Student: What chemical problem does this site on Toll-like receptor 3 from Rotaria magnacalcarata pose?

Tutor: It mixes greasy side chains with polar groups across strands, helices and loops. A binder must cover the former while giving any polar group it buries a partner. Every structure and binding change here is a computer prediction, not a measurement.

Student: The target sequence is: MANLWSLSMLYLSNSKLTTLPVAIGKIKSLTCINLDNSTNICSIQSINGLPNLHMLSTLNCGITNILLNLPNICYLDMSNNRLTNLVGIKTLAQIQQIKEFASLRINNNTLADLPSVIYNITALVYLDIRNNLFSKSKLTKIVAEFKVSNPSLIFFY

The starting minibinder, 90 residues long, is: MSNSEKLTPRLVAQIHKKDGSVNQIFALLDENGEIIALALRYVPPGEPVAYEDYLDDYNFEDEEGDDVDFGDDDFAPYKEVALEIAKKKQ

Modelled complex:
Amino acid sequence: MANLWSLSMLYLSNSKLTTLPVAIGKIKSLTCINLDNSTNICSIQSINGLPNLHMLSTLNCGITNILLNLPNICYLDMSNNRLTNLVGIKTLAQIQQIKEFASLRINNNTLADLPSVIYNITALVYLDIRNNLFSKSKLTKIVAEFKVSNPSLIFFY
Amino acid sequence: MSNSEKLTPRLVAQIHKKDGSVNQIFALLDENGEIIALALRYVPPGEPVAYEDYLDDYNFEDEEGDDVDFGDDDFAPYKEVALEIAKKKQ
Repeated sequence: MANLWSLSMLYLSNSKLTTLPVAIGKIKSLTCINLDNSTNICSIQSINGLPNLHMLSTLNCGITNILLNLPNICYLDMSNNRLTNLVGIKTLAQIQQIKEFASLRINNNTLADLPSVIYNITALVYLDIRNNLFSKSKLTKIVAEFKVSNPSLIFFY
Repeated sequence: MSNSEKLTPRLVAQIHKKDGSVNQIFALLDENGEIIALALRYVPPGEPVAYEDYLDDYNFEDEEGDDVDFGDDDFAPYKEVALEIAKKKQ
């Protein structure tokens, strides 16, 4: 019988599932998960704690919050969801020793602000926050903050 | 939903690369036999391929060395194979 603990990549795009099966969270070897266009999924809590997860894409899902503890995450795409805040980003502040968190896409959500801890993610190379609910004055302040903390950031706003 | 939810992996393709590594493509089936995901297992050069019992007509060679990682296109060739294998199991 095949052993799930050795799988490295999971492709679960266009799923009808409403939640990720608990069994997926037990596959500690996973480095990449693609859930794109799984429009009925509103929770991915089962993947929290995956020690080797490097890339996660949840483009165009029904996700409303980020409660992620992903110590080795490098690429995170949560664009086209229903995020109103980034409360779960606190885990990213704890990963400030993680030198590889390079890409964050959160465009096309309903965010009105960014938590100040985001400016501590100094490895970040790419950030997309377009098509949210930021006011013009808020965006001006955010851009100014990133010009100080991470001037080489490829930043879409 | 309880922790009793089970996923059954079924090998649908094995791709041998020039460097001696092997990419194994699995279909993950739920308790009803429905395919809910495709998954990849990377077998480094020289490591045993531990899933031979499921390798009937799906052992391939890939001289191009393509990575299967994130896009729909990377997994698209194996979706139809996975469906055919699932139908044969009944």

Each step mutates the binder and is compared with the reference, the best design so far. How do you rate Glu5→Ala with Ala37→Leu?

Tutor: Neither has known contacts, since the starting design cannot be placed reliably. The pair is predicted to be harmful. Its placement is also uncertain, so contacts offer no explanation, and we keep the start.

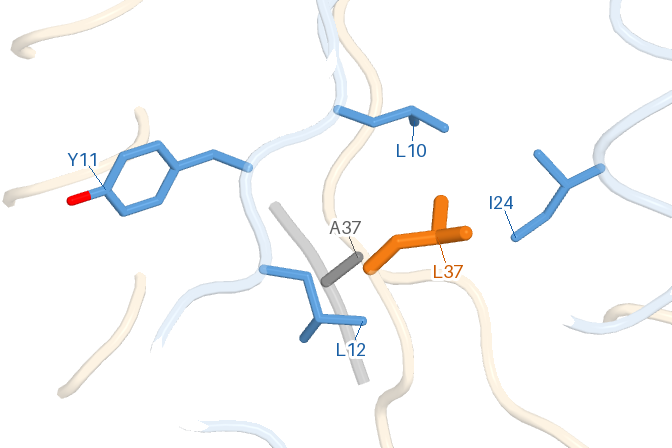
Ala37→Leu near target Leu10, Tyr11, Leu12 and Ile24, with the old side chain gray, the new orange and the target blue. Throughout, dashed lines are the polar contacts of just the one model drawn; the text goes by what most predictions agree on, which may be fewer bonds.

Student: Do Lys6→His and Val49→Thr, both in loops with no known contacts, give better affinity?

Tutor: Yes, better predicted affinity, making this the reference. A credible pose appears, with His6 grazing target Ala23 and Thr49 making no lasting contact. So little contact doesn't explain the gain.

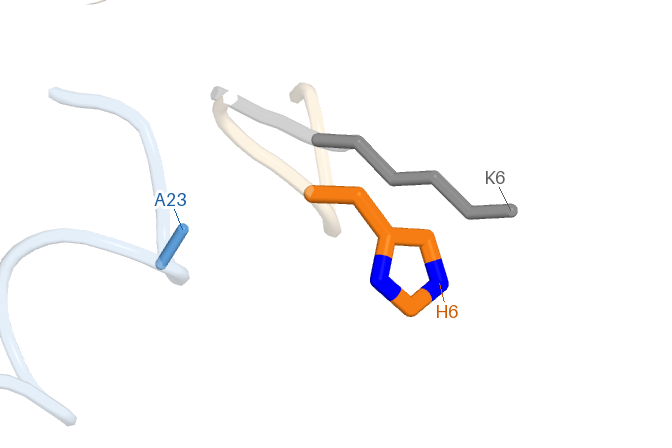
Lys6→His beside target Ala23.

Student: What is your verdict on Asp74→Pro with Tyr78→Leu? Neither the loop aspartate nor the helix tyrosine holds on to the target.

Tutor: A large predicted help, and both carry forward. The binder repositions: Leu78 rests against target Tyr11, Pro74 brushes target Met9, and binder Phe75 gains target Met9, Cys32 and Ile33. Some packing by binder Leu28, Leu38 and Phe70 is lost. The helix probably now offers a better hydrophobic face, though neither mutation can be credited alone.

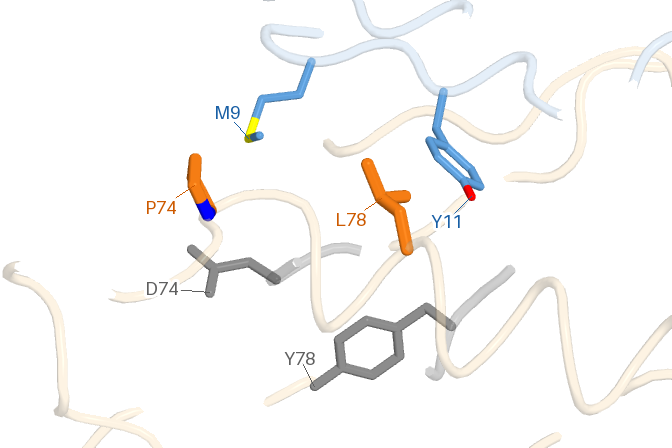
Tyr78→Leu and Asp74→Pro near target Met9 and Tyr11, with the old binder laid onto the new pose.

Student: Would Ser4→Asn with His6→Glu make binding worse or better? Ser4 has a backbone hydrogen bond to target Ala23, which His6 skims.

Tutor: Neither, in the model, so the reference stays. Asn4 keeps that bond and adds packing on target Pro21, while Glu6 still skims Ala23. A bond between backbones can plausibly survive a new side chain.

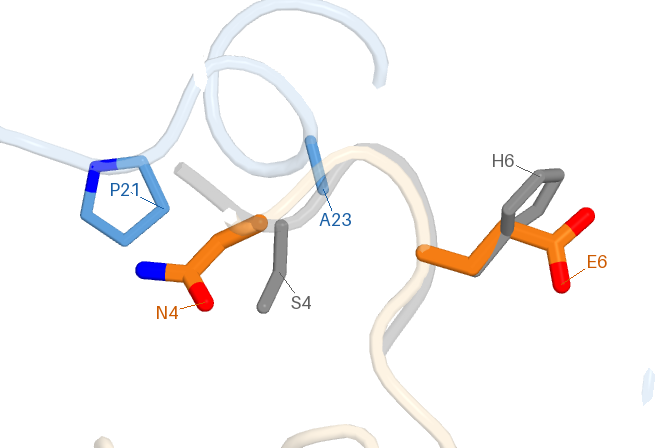
Ser4→Asn and His6→Glu near target Pro21 and Ala23.

Student: Does Asn3→Tyr with Ala82→Thr strengthen, weaken or preserve binding? Asn3 is free of the target, while helix residue Ala82 lies against target Tyr11.

Tutor: Weakens, by this estimate. Tyr3 finds no partner and Thr82 still meets Tyr11. Branched, polar threonine may suit this helical spot less than alanine, but the contacts don't settle it.

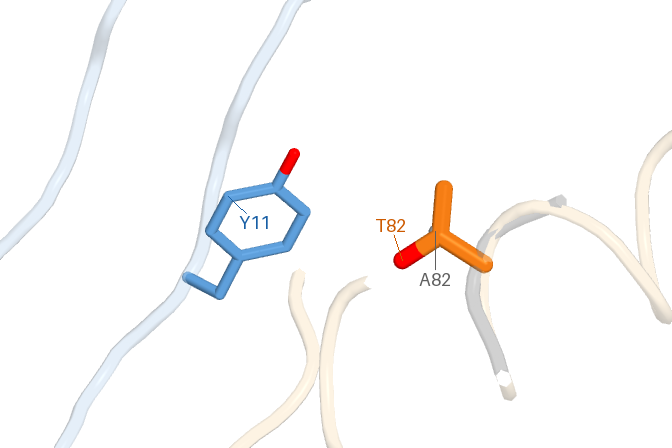
Ala82→Thr beside target Tyr11.

Student: Rate Leu38→Ala with Lys79→Leu. Strand residue Leu38 pairs its backbone with target Tyr11, and Lys79 leans on that tyrosine from the helix.

Tutor: Very harmful, most likely. The model can no longer place the binder. Both mutations alter the surroundings of Tyr11, so lost support there is a plausible cause.

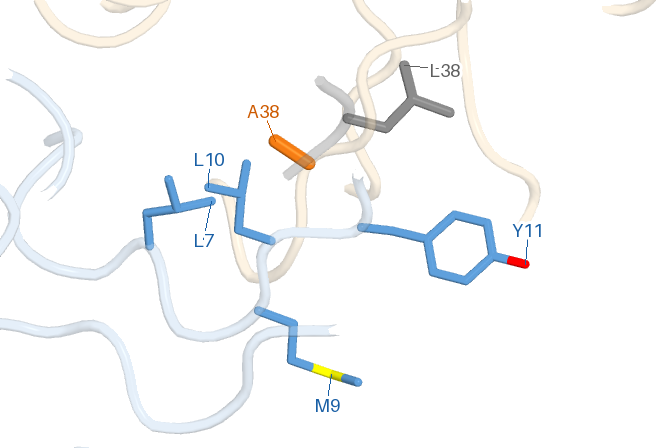
Leu38→Ala near target Leu7, Met9, Leu10 and Tyr11.

Student: Do Pro9→Glu and Phe75→Leu improve affinity? Pro9 touches target Leu4, and Phe75 sits among target Met9, Tyr11, Cys32, Ile33, Asn34 and Met55.

Tutor: No, far poorer predicted affinity, with no dependable pose. Leucine may be unable to span the patch that the ring covers, and glutamate puts charge beside a greasy partner. Either could be responsible.

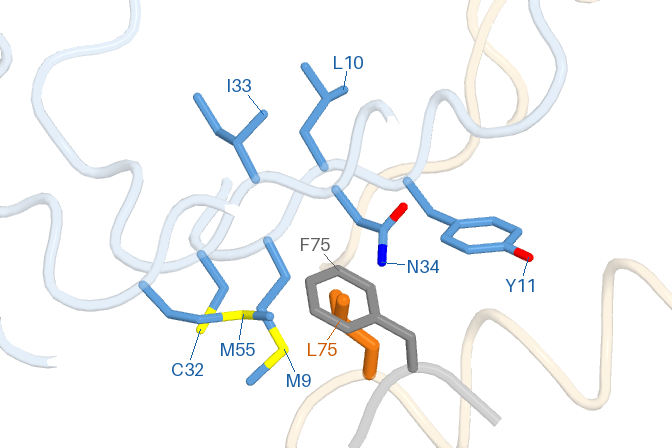
Phe75→Leu among target Met9, Tyr11, Cys32, Ile33, Asn34 and Met55.

Student: Your verdict on Leu38→Ile with Arg41→Leu? On the same strand, Leu38 bonds to the target Tyr11 backbone and Arg41 hydrogen-bonds to target Ser6.

Tutor: A large hindrance, as modelled. Ile38 keeps the backbone bond, but Leu41 lets go of the target, the pose moves, and binder Phe75 leaves Tyr11. Leucine's side chain cannot hydrogen-bond, which may be the cost, though isoleucine's branching could contribute.

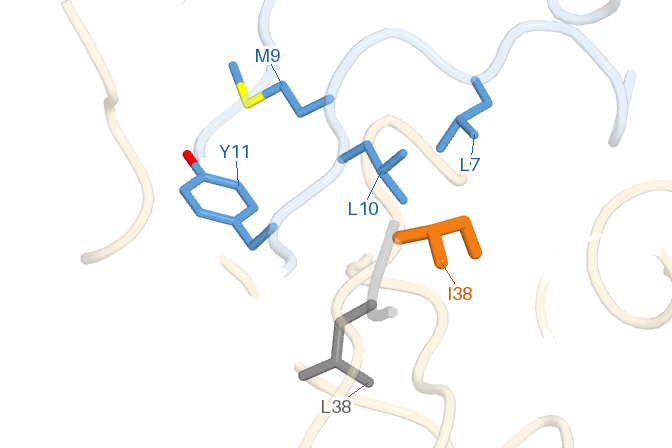
Leu38→Ile near target Leu7, Met9, Leu10 and Tyr11.

Student: Would Asn3→Ser with His6→Glu be worse or better? Asn3 has no partner, and His6 only grazes target Ala23.

Tutor: Neither is predicted. Ser3 stays unengaged and Glu6 grazes Ala23 as before, suggesting these loop side chains contribute little. Binder Arg41 adds packing on target Ser6 without evident benefit.

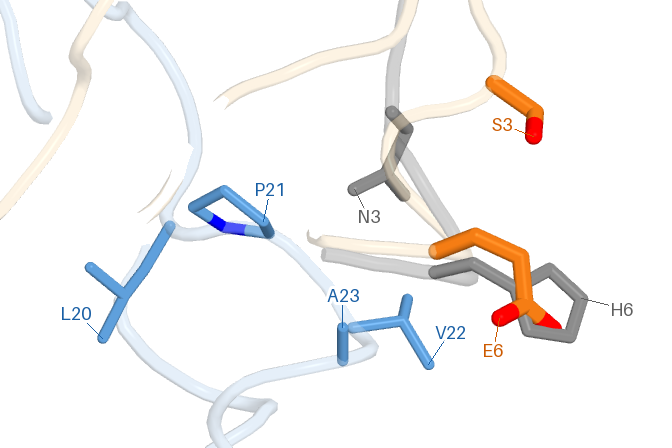
Asn3→Ser and His6→Glu near target Leu20, Pro21, Val22 and Ala23.

Student: What is your estimate for Leu38→Ser with Leu40→Phe? Leu38 pairs with target Tyr11, while Leu40 makes backbone bonds to target Ser8 and Met9 and packs against that methionine.

Tutor: It greatly weakens binding, by this estimate, and the placement becomes unreliable. Serine removes hydrophobic bulk while phenylalanine may crowd Met9. Either could unsettle the paired strands.

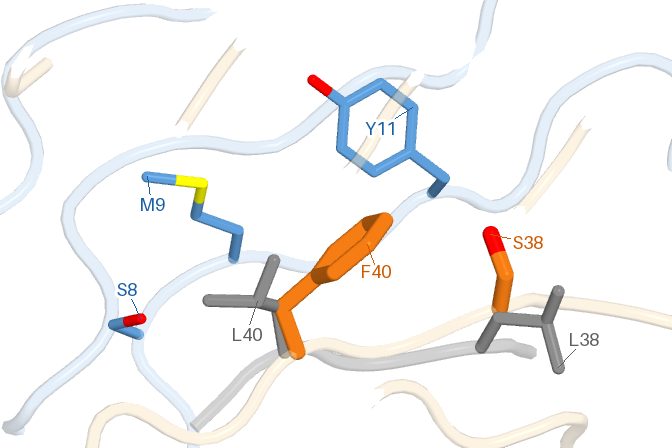
Leu40→Phe and Leu38→Ser near target Ser8, Met9 and Tyr11.

Student: Rate His6→Phe with Ala37→Glu. His6 brushes target Ala23, and strand residue Ala37 nestles against target Leu10 and Leu12.

Tutor: Very harmful, most likely, with no trustworthy pose. I suspect Glu37, which would push a charge between leucines. Leucine at 37 was also in a losing pair, so space may be tight, but neither case isolates the position.

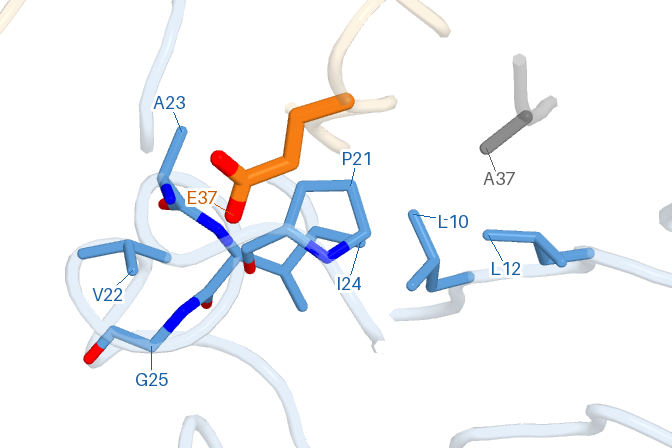
Ala37→Glu near target Leu10, Leu12 and Ile24, with the variant laid onto the earlier design's pose.

Student: Do Pro9→Ser and Leu38→Arg give better affinity? Pro9 rests on target Leu4, and Leu38 pairs with target Tyr11.

Tutor: No, much poorer predicted affinity, and the binder has no clear placement. Both mutations make a nonpolar interface residue polar, which may be the trouble.

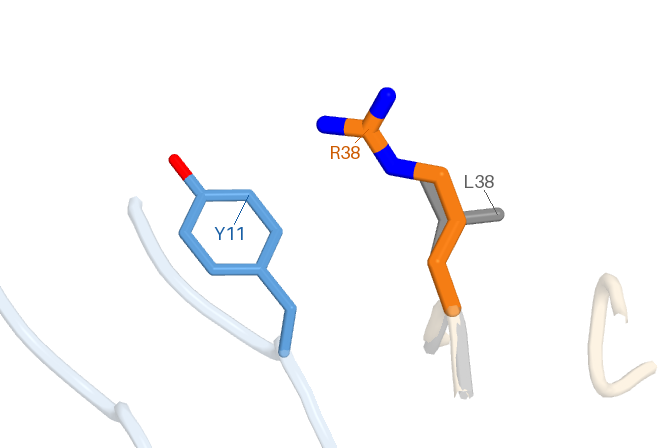
Leu38→Arg beside target Tyr11.

Student: Are His6→Lys and Leu83→Glu a help or a hindrance? His6 skims target Ala23, and helix residue Leu83 has no stable contact.

Tutor: Neither, really, in the prediction. Lys6 skims Ala23 too, and Glu83 stays clear, probably leaving its charge in water. Restoring the original lysine has no evident cost, so histidine may not have driven the earlier gain.

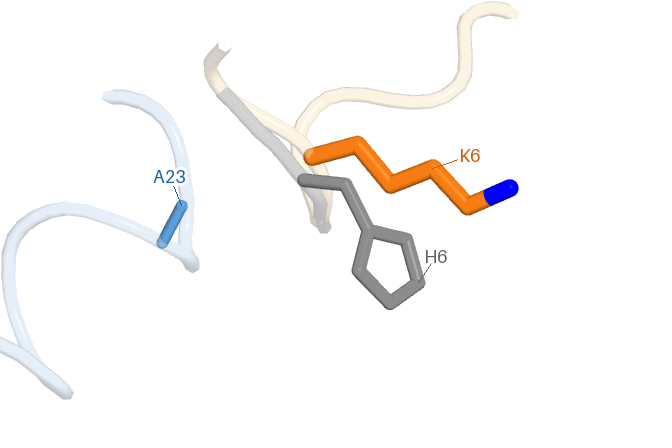
His6→Lys beside target Ala23.

Student: Would Asn3→Leu with Tyr42→Leu be worse or better? Asn3 is unengaged, and strand residue Tyr42 just reaches target Ser8.

Tutor: Neither, as computed. Leu3 grazes target Val22 and Leu42 grazes Ser8. Such glancing contacts probably bury too little surface to matter.

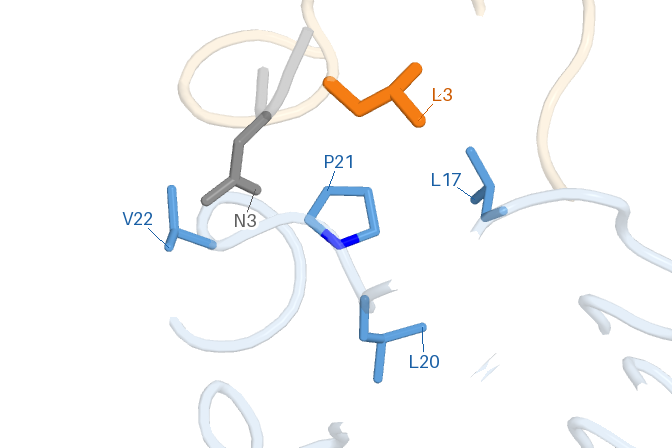
Asn3→Leu near target Leu17, Leu20, Pro21 and Val22.

Student: What is your estimate for Leu38→Phe with Asp62→Tyr? Leu38 has its backbone bond to target Tyr11, while Asp62, on another strand, has no target partner.

Tutor: Strengthens, by this estimate, and both join the reference. Phe38 keeps the bond and packs against target Ser13. Binder Ile36 gains backbone bonds to target Ser13 and Asn14, and binder Glu5 gains one to target Lys26, although Phe75 leaves Tyr11. The ring may help extend the strand pairing. Tyr62 stays off the target but could act indirectly.

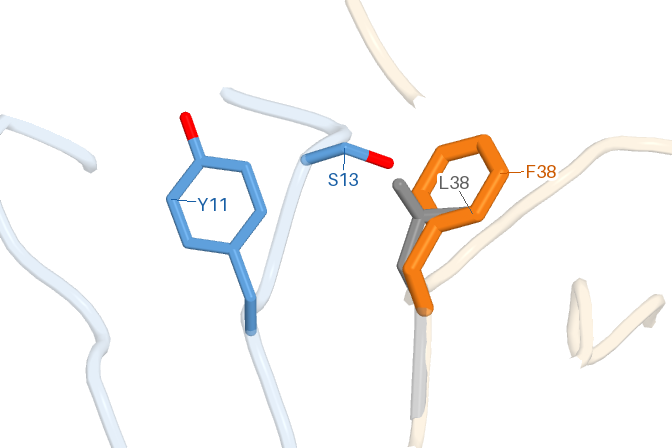
Leu38→Phe beside target Tyr11 and Ser13.

Student: Rate His6→Lys with Glu31→Asp. His6 still brushes target Ala23, and loop residue Glu31 has no partner there.

Tutor: Neutral, most likely, so the reference holds. Lys6 brushes Ala23 and Asp31 remains detached. Elsewhere, binder Pro74 gains packing on target Met9, while Glu5 loses target Lys26 and Tyr51 loses target Ala2. These shifts may be minor or may cancel.

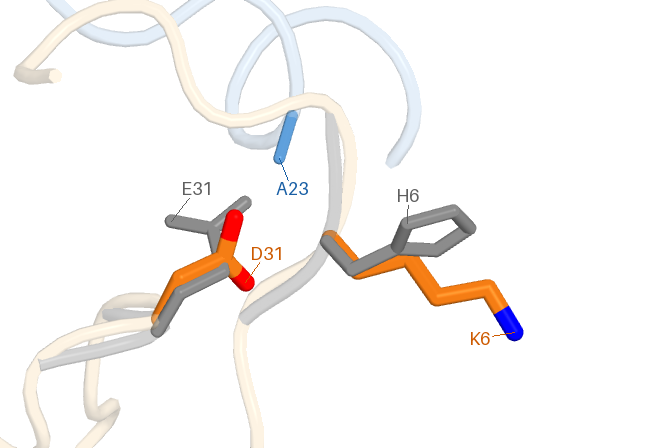
His6→Lys and Glu31→Asp, with target Ala23.

Student: Do Glu5→Lys and Arg41→Tyr improve affinity? Glu5 has a backbone hydrogen bond with target Lys26, and Arg41 both bonds to and packs against target Ser6.

Tutor: No, poorer predicted affinity. Both hydrogen bonds vanish: Lys5 merely grazes target Ala23 and Lys26, and Tyr41 keeps only the packing. Binder Phe26, Tyr51 and Leu78 also lose contacts. Both replacements of Arg41 lose the Ser6 bond, suggesting it matters, though Lys5 may also repel Lys26.

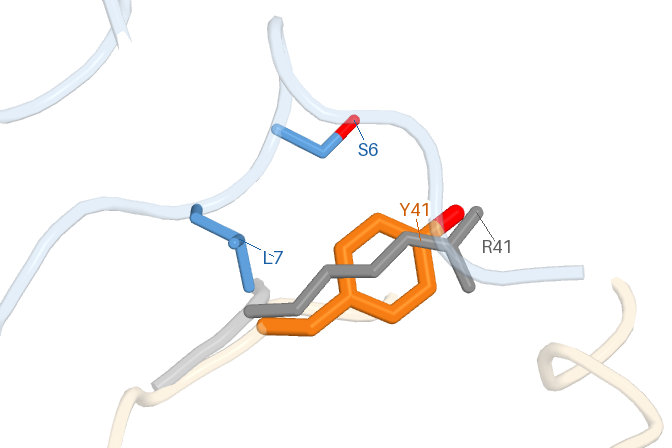
Arg41→Tyr near target Ser6 and Leu7.

Student: Your verdict on Ile35→Leu with Asp53→Glu? Strand residue Ile35 lightly touches target Ser13 and Asn14, and loop residue Asp53 has no lasting contact.

Tutor: Neither help nor hindrance is predicted. Leu35 gains a backbone hydrogen bond with Asn14 and Glu53 brushes target Met1, but binder Leu78 slips off target Met9. These conservative swaps seem to yield an even trade, and the reference stays.

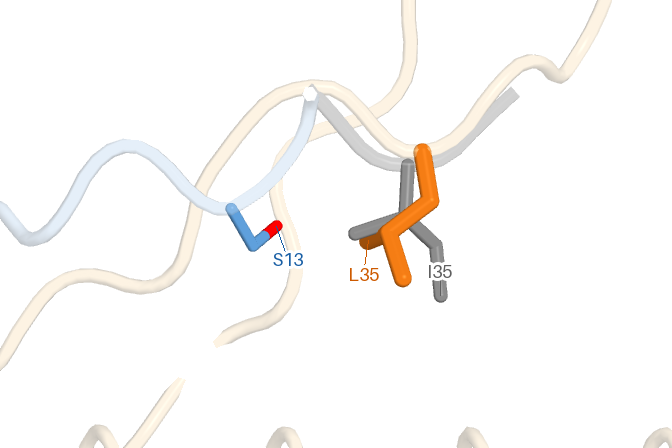
Ile35→Leu beside target Ser13.

Student: Which design is best overall?

Tutor: The one carrying Lys6→His, Val49→Thr, Asp74→Pro, Tyr78→Leu, Leu38→Phe and Asp62→Tyr. It is predicted to bind far better than the start, with a confidently modelled interface. Its sequence is: MSNSEHLTPRLVAQIHKKDGSVNQIFALLDENGEIIAFALRYVPPGEPTAYEDYLDDYNFEYEEGDDVDFGDDPFAPLKEVALEIAKKKQ

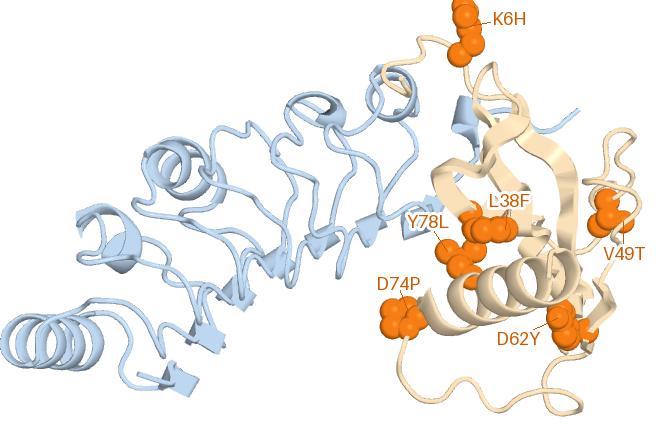
The final complex, with the target pale blue, the binder pale orange and side chains that differ from the start as orange spheres.

Student: So what does this target want from a binder?

Tutor: The predictions favor a strand that pairs backbone to backbone with the target, using binder positions 36, 38 and 40 along the stretch from target Ser8 to Asn14. They favor small, nonpolar Ala37 against target Leu10 and Leu12, an aromatic ring at 38, leucine at 40 against target Met9, and arginine at 41 bonding to target Ser6.

They also favor a hydrophobic helix face, with binder Phe75 covering the patch around target Met9, Cys32 and Met55, and binder Leu78, Lys79 and Ala82 surrounding target Tyr11. At the edges, binder Pro9 packs on target Leu4, and binder residues 4 and 5 bond through backbone to target Ala23 and Lys26. Binder positions 3, 6 and 83 look more forgiving.

The predictions discourage bulk or charge at binder position 37, small or polar residues at 38, shrinking Phe75, and replacing Pro9 or Arg41. Since every mutation comes with a companion, each of these preferences remains an inference.